The target is an IDEAL domain-containing protein from Bacillales: MYTDERKEERKHVSWHEVLREIASLDGQERTLVHAAYGDHVDLVVSGGDAGYVLIQWKEYAREIRHYVLTTKQIDVEVTGRIITVEGEGLPVPADWAISLEQAIPLLGDLLQTCEQKENADLQWLLLETEPAQMS

The starting binder is a nanobody, numbered sequentially along its chain: QVQLQESGGGLVQPGGSLRLSCAASGFPLFLYPMSWVRQAPGEGREWVSSIGQNKYPKYYADSVKGRFTIARDNVKNTLYLLMDSLKSDDTAVYYCARSYWYRDKPRFAYWGQGTQVTVSS

Here is the predicted structure of the unmutated complex.
């Protein structure tokens, strides 16, 4: 697990410790958590401004699948939000800015099982599928 | 749609410096770790450096550590490699690559065309 507050990678961390770091994201000194499980999956959670985060899930098998967590609750008048990562404000689509409080139960299950789940408000969007091997 | 365009290569003397740039288009750079990889004539591709989705973490091959600096500007959608104290062994085509890991074994699906760096012997 890597966090921008510590600027170091920690190995063999529990999923409870990963979730605690995610829950501590504040958009200021704590803006990034990157957790890897073996060489199979990555979870990247960024931001924390006003309790909103960008959540990415990456799966590595014979192909790479790159997902972003999205909300079904879309305000058509709000097209984007700013997610702050290491002091840089990055504009993202409004449906990619996820309430951290709302995401925590889903992320806890994801970290324990390494299986994507969805609920009434949150769904995974597949951004890309890529070959994992280079020619 | 996904494109990476390297620039800034050239001919330099040993001990010289260069700054390589990689302009990304068709995707937001901040969604991805990025890497520099090089290929000398008649050799396989060699990983040089990787950077996380923003300013950190940064990783370097032992052969370049202390001499090269990787950087990115996610607002400008651009990756950089600052090369100092160049040696003849650094002569290669340098590629920027979209990655999925920060370790010494990143996976690469998209590559630029490359930029030639030649250090005169």
């Amino acid at each position: 697990m890597y966090t921008d507050e510590r600027k170091e990678e920690r190995k063999h961390v529990s999923w409870h410790e990963v979730l605690r770091e995610i829950a501590s994201l504040d958009g200021q000194e704590r803006t990034l958590v990157h957790a890897a499980y073996g060489d199979h999956v990555d979870l990247v959670v960024s931001g924390g401004d006003a309790g909103y985060v960008l959540i990415q899930w990456k799966e590595y098998a014979r192909e790479i699948r790159h997902y972003v967590l999205t909300t079904k609750q879309i305000d058509v008048e709000v097209t984007g939000r700013i997610i702050t990562v290491e002091g840089e404000g990055l504009p993202v689509p409004a449906d990619w800015a996820i309430s951290l409080e709302q995401a925590i139960p889903l992320l806890g299950d994801l970290l324990q099982t390494c299986e994507q789940k969805e609920n009434a408000d949150l769904q995974w969007l597949l951004l890309e599928t890529e070959p994992a091997q280079m020619s | 749609q996904v494109q990476l365009q390297e620039s800034g290569g050239g001919l330099v003397q040993p001990g010289g410096s260069l700054r390589l740039s990689c302009a990304a288009s068709g995707f937001p750079l901040f969604l991805y770790p990025m890497s520099w990889v090089r290929q000398a004539p008649g050799e396989g591709r060699e990983w040089v450096s990787s950077i996380g989705q923003n300013k950190y973490p940064k990783y370097y091959a032992d052969s370049v550590k202390g001499r090269f600096t990787i950087a990115r500007d996610n607002v400008k959608n651009t990756l950089y490699l600052l090369m100092d104290s160049l040696k003849s062994d650094d002569t290669a085509v340098y590629y920027c690559a979209r990655s999925y890991w920060y370790r010494d074994k990143p996976r690469f699906a998209y590559w630029g065309q490359g930029t030639q760096v030649t250090v005169s012997s």

All structures and binding outcomes here are computed predictions, not laboratory measurements.

## Candidate 1: Y32->H, N54->I, W101->K

In CDR1, Y32 hydrogen-bonds to target H66 and E128. In CDR2, N54 touches target V85 and E86, while CDR3's W101 grazes target D42 and Y60. True or false: Y32->H, N54->I and W101->K together weaken predicted binding.

True, it becomes weaker, so the starting design remains the reference, the best so far. The candidate cannot be placed reliably on the target, and no single change can be blamed.

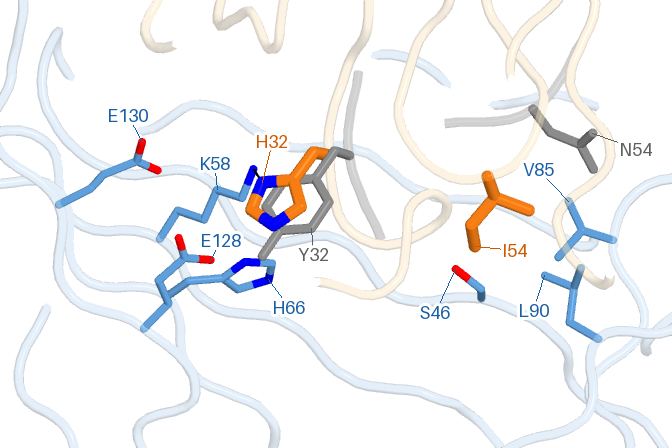
N54->I and Y32->H, with old side chains in gray, new ones in orange, and target residues including H66, V85 and E128 in blue. These views use one predicted model apiece and draw its polar contacts as dashes; the description keeps to bonds found in a majority of the models.

## Candidate 2: N54->K

The binder's N54 rests against target V85 and E86, hydrogen-bonding to the V85 backbone. Is N54->K alone likely to hurt the interaction?

Yes, it is predicted to hurt, and the reference stands. No dependable binding arrangement emerges. Lysine may be too long for this spot, despite the acidic residues nearby.

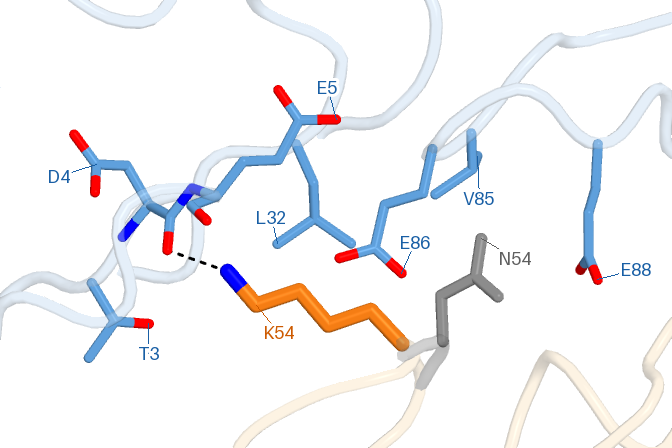
N54->K near target L32, V85, E86 and E88.

## Candidate 3: N54->S

N54->S puts a shorter polar side chain where asparagine meets target V85 and E86. How does this affect recognition of the target?

Predicted recognition improves, and this becomes the reference. S54 packs against and hydrogen-bonds to target E86, while the binder's R103 picks up target D39. Serine probably offers a hydrogen bond without crowding the site.

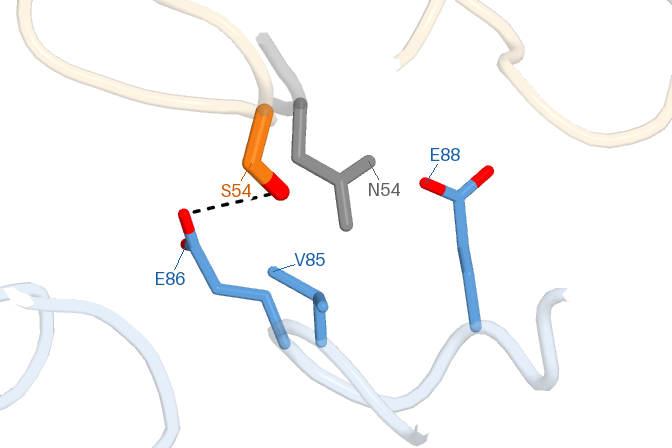
N54->S beside target V85, E86 and E88.

## Candidate 4: Q53->W

Next door in CDR2, Q53 touches target V44 and hydrogen-bonds to target K58. Would Q53->W be expected to mature affinity?

Yes, predicted affinity rises, and the change is carried forward. W53 lies against target H34, D42 and V44, and the binder's Y100 gains a hydrogen bond to the backbone of target Q133. The broad ring plausibly covers enough of the target's strands to outweigh the hydrogen bonds that binder positions 53 and 31 lose with target K58.

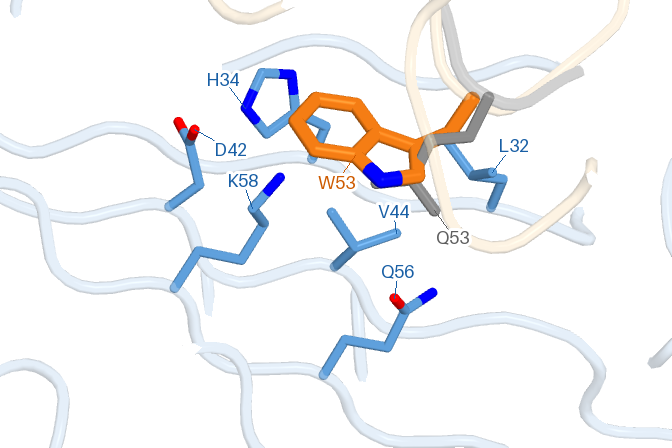
Q53->W among target H34, D42, V44 and K58.

## Candidate 5: K55->H, R98->S, F108->Y

CDR2's K55 contacts target E86 and E88. In CDR3, R98 forms salt bridges with target E128 and E130, and the F108 backbone hydrogen-bonds to target Q133. True or false: K55->H, R98->S and F108->Y cost the binder some predicted binding.

True, a great deal, and the reference is unchanged. The model finds no trustworthy placement. Removing positive charge opposite these glutamates is a plausible cause, though the changes are not separated here.

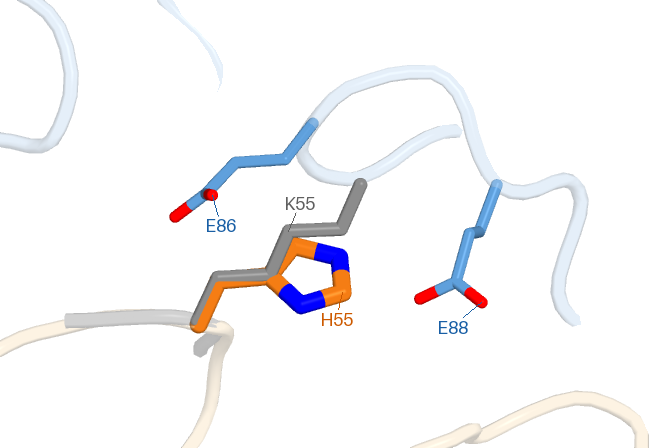
K55->H overlaid on the reference's pose, beside target E86 and E88.

## Candidate 6: Y32->K

CDR1's Y32 lies against target H66 and E128 and hydrogen-bonds to the latter. Could you say whether Y32->K is likely to hurt the interaction?

Yes, predicted binding falls sharply, and tyrosine stays. The lysine's contacts are uncertain, but a flexible charged chain apparently cannot replace a ring that supplies both packing and a hydroxyl.

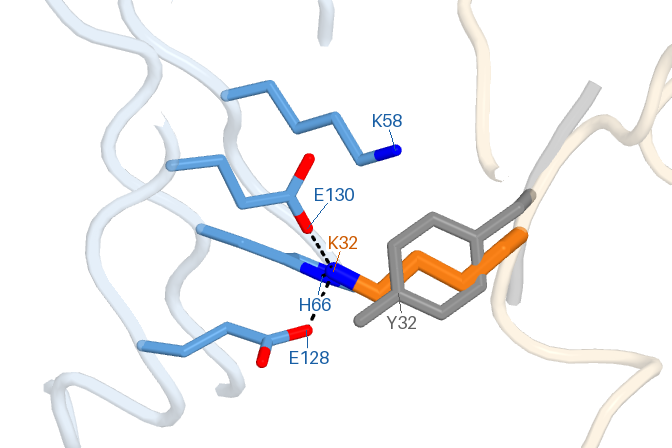
Y32->K near target K58, H66, E128 and E130.

## Candidate 7: P57->E

CDR2's P57 rests on target Y2. What does P57->E do to recognition of the target?

Modelled recognition improves, making this the reference. E57 keeps the contact with target Y2 and adds a hydrogen bond to target H34. The binder's W53, S54 and Y56 also gain packing. The benefit may come from the new bond, from freeing the loop of proline's constraint, or from both.

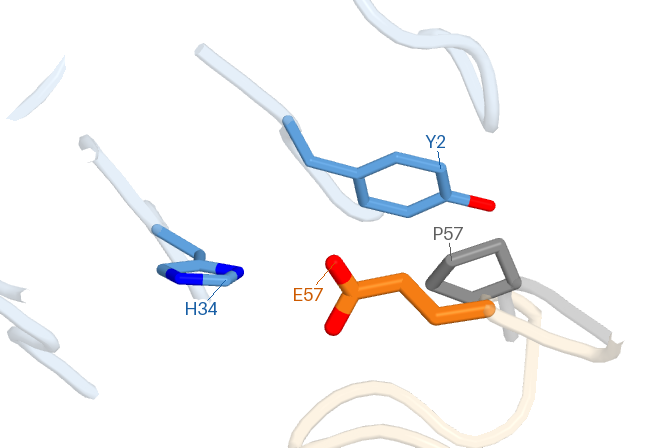
P57->E with target Y2 and H34.

## Candidate 8: W53->S, S54->R, P106->A

In CDR2, W53 covers target H34, D42, V44 and K58, while S54 touches target Y2 and L32 and hydrogen-bonds to E86. CDR3's P106 has no lasting contact. Would W53->S, S54->R and P106->A count as affinity-maturing in the model?

No, they severely erode predicted affinity, and none is kept. There is no reliable complex to inspect. Losing the large ring and crowding position 54 would both fit the earlier single changes.

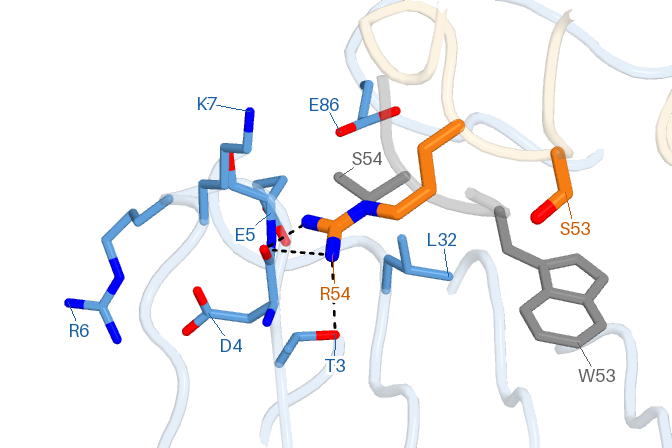
S54->R and W53->S, with target residues including E5, L32 and E86.

## Candidate 9: W53->V, R103->Y, R107->Q

The binder's W53 spans target H34, D42, V44 and K58. In CDR3, R103 forms a salt bridge with target D39, and R107 hydrogen-bonds to the backbone of target Q133. True or false: W53->V, R103->Y and R107->Q make a weaker predicted binder.

True, much weaker, so the reference holds. V53 reaches only target V44, and Y103 touches target D39 without a salt bridge. Q107 adds contacts with target I64 and M134, apparently too little to compensate. The smaller footprint at position 53 is a likely contributor, although it is not isolated.

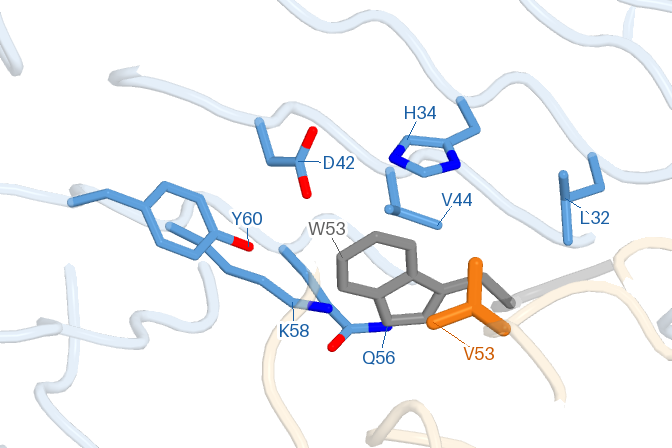
W53->V among target H34, D42, V44 and K58.

## Candidate 10: L31->Y

CDR1's L31 sits against target Q56 and W96. Would you expect L31->Y to harm the interaction?

Yes, the predicted harm is large, and leucine stays. Y31 keeps those partners and adds target L54, but the binder's F30 trades target V92 for V85, W53 loses target D42, and S54 loses target L32. The larger ring may push its neighbours out of their better positions.

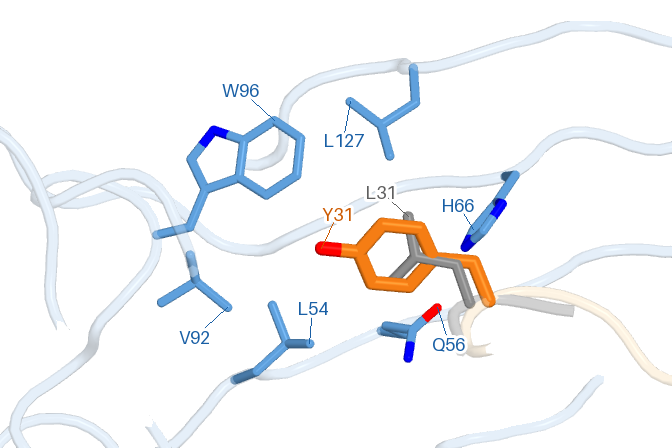
L31->Y near target L54, Q56, V92 and W96.

## Candidate 11: Y56->L, R103->G, A109->S

CDR2's Y56 contacts target Y2, D4, K7 and E86. In CDR3, R103 pairs with target D39, and A109 skims target E130 and Q133. How do Y56->L, R103->G and A109->S affect recognition?

Recognition is predicted to improve, and all three enter the reference. L56 rests on target E5, G103 hardly reaches target D39, and S109 hydrogen-bonds to target E130. The binder's W53 also gains a hydrogen bond to target Q56, and K55 a salt bridge with target E88. These polar contacts may outweigh the losses, but the credit belongs to the set.

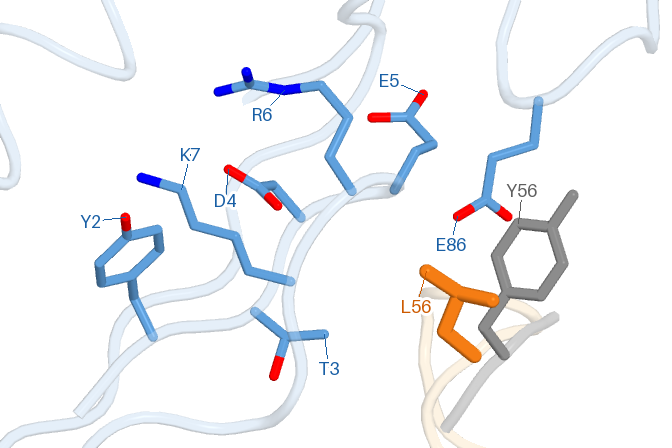
Y56->L beside target Y2, D4, E5, K7 and E86.

## Candidate 12: Y110->F

CDR3's Y110 only brushes target E128 and E130. Is Y110->F, which removes its hydroxyl, expected to mature affinity?

No, computed affinity stays about flat, and the reference is retained. F110 makes no persistent contact, while the binder's Y102 picks up target M134. The hydroxyl seems to contribute little.

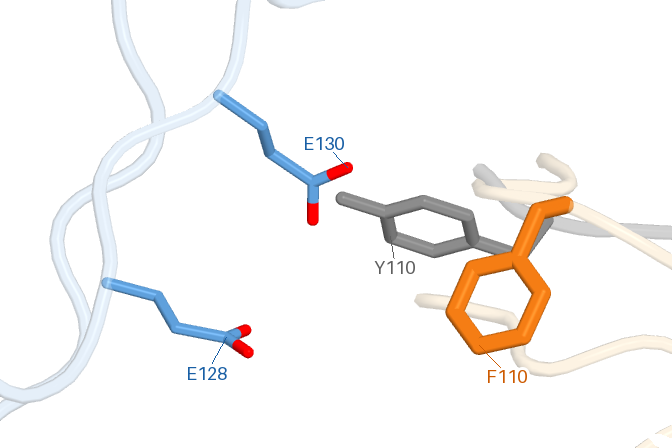
Y110->F near target E128 and E130.

## Candidate 13: R98->Q

CDR3's R98 forms salt bridges with target E128 and E130. True or false: R98->Q gives up some predicted binding.

True, binding is lost in the model, so arginine stays. Q98 scarcely reaches the glutamates, and the binder's Y100 and F108 lose their hydrogen bonds with target Q133. Neutral glutamine cannot form the charge pairs, which probably help hold CDR3 in place.

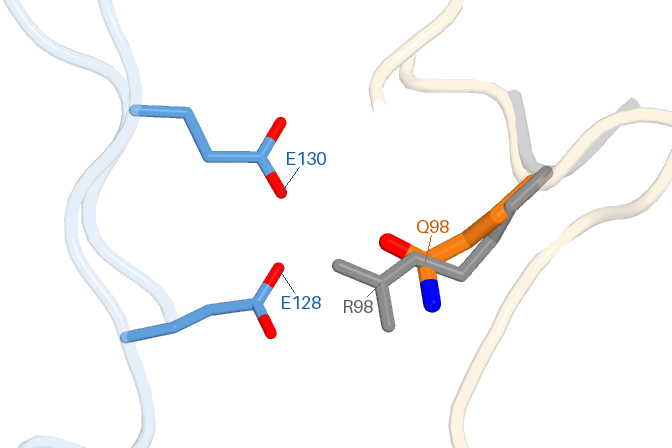
R98->Q opposite target E128 and E130.

## Candidate 14: S54->D, R98->S, Y100->W

CDR2's S54 touches target L32 and hydrogen-bonds to E86. In CDR3, R98 pairs with target E128 and E130, while Y100 lies on target Y60 and I64 and bonds to the Q133 backbone. Are S54->D, R98->S and Y100->W likely to hurt the interaction?

Yes, predicted binding drops steeply, and the changes are set aside. The binder's placement is too uncertain to read contacts. Serine removes the charge at position 98 and aspartate may repel target E86, while the tryptophan's own effect is unknown.

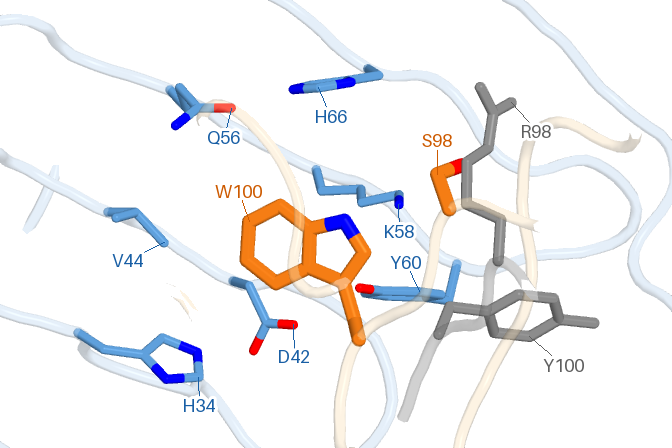
Y100->W and R98->S, with target residues including K58, Y60 and H66.

## Candidate 15: Y59->R, Y102->N, G103->Y

CDR2's Y59 grazes target E9. In CDR3, Y102 leans on target Y60, and G103 lightly touches target D39. What effect do Y59->R, Y102->N and G103->Y have on recognition?

Predicted recognition looks essentially the same, and the reference stays. R59 has no stable partner, N102 meets target D39, and Y103 only brushes it. The binder gains contacts with target E130 and H34 but loses hydrogen bonds with target Q56 and Q133, so the effects may cancel.

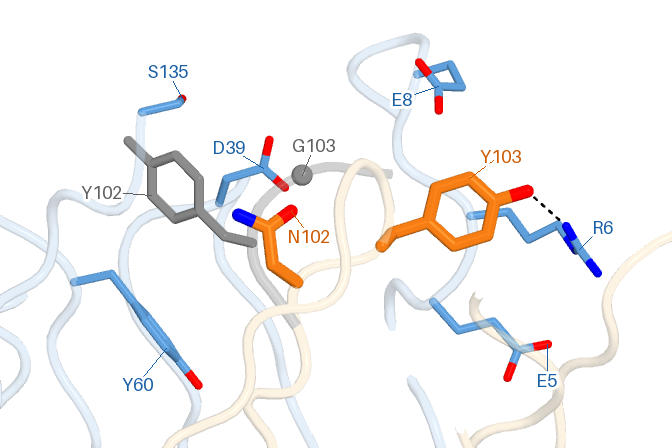
Y102->N and G103->Y, with target residues including D39, Y60 and S135.

## What the predictions favor

The best design overall is candidate 11, which carries Q53->W, N54->S, Y56->L, P57->E, R103->G and A109->S. Its interface is modelled with confidence, and its predicted binding is far better than the starting design's.

Its sequence is: QVQLQESGGGLVQPGGSLRLSCAASGFPLFLYPMSWVRQAPGEGREWVSSIGWSKLEKYYADSVKGRFTIARDNVKNTLYLLMDSLKSDDTAVYYCARSYWYGDKPRFSYWGQGTQVTVSS

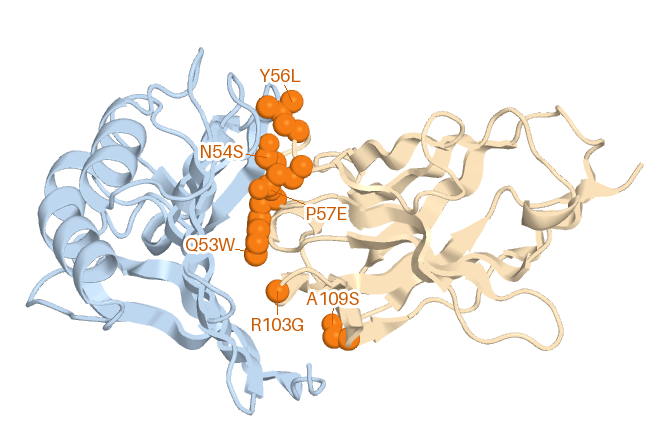
The whole final complex, with the target in pale blue, the binder in pale orange and the side chains that differ from the start as orange spheres.

In CDR1, the predictions favor leucine at 31 against target Q56 and W96, and tyrosine at 32 against target H66 and E128. F30 adds hydrophobic packing with target L54, L90 and V92, though it is never varied.

In CDR2, they favor a broad aromatic at 53 over target H34, D42, V44 and K58, a small polar residue at 54 beside target E86, and glutamate at 57 within reach of target H34. K55 pairs with target E88 but is never changed alone.

In CDR3, they favor arginine at 98, facing target E128 and E130. Y100 covers target Y60 and I64, and S109 bonds to target E130, although neither contribution is isolated. Binder positions 59, 102, 103 and 110 appear more tolerant.

The predictions argue against a bulkier ring at 31, lysine at 32 or 54, and a neutral residue at 98. Shrinking W53 also looks unfavorable. An extra local contact is a poor guide when it comes at the expense of the neighbours' packing.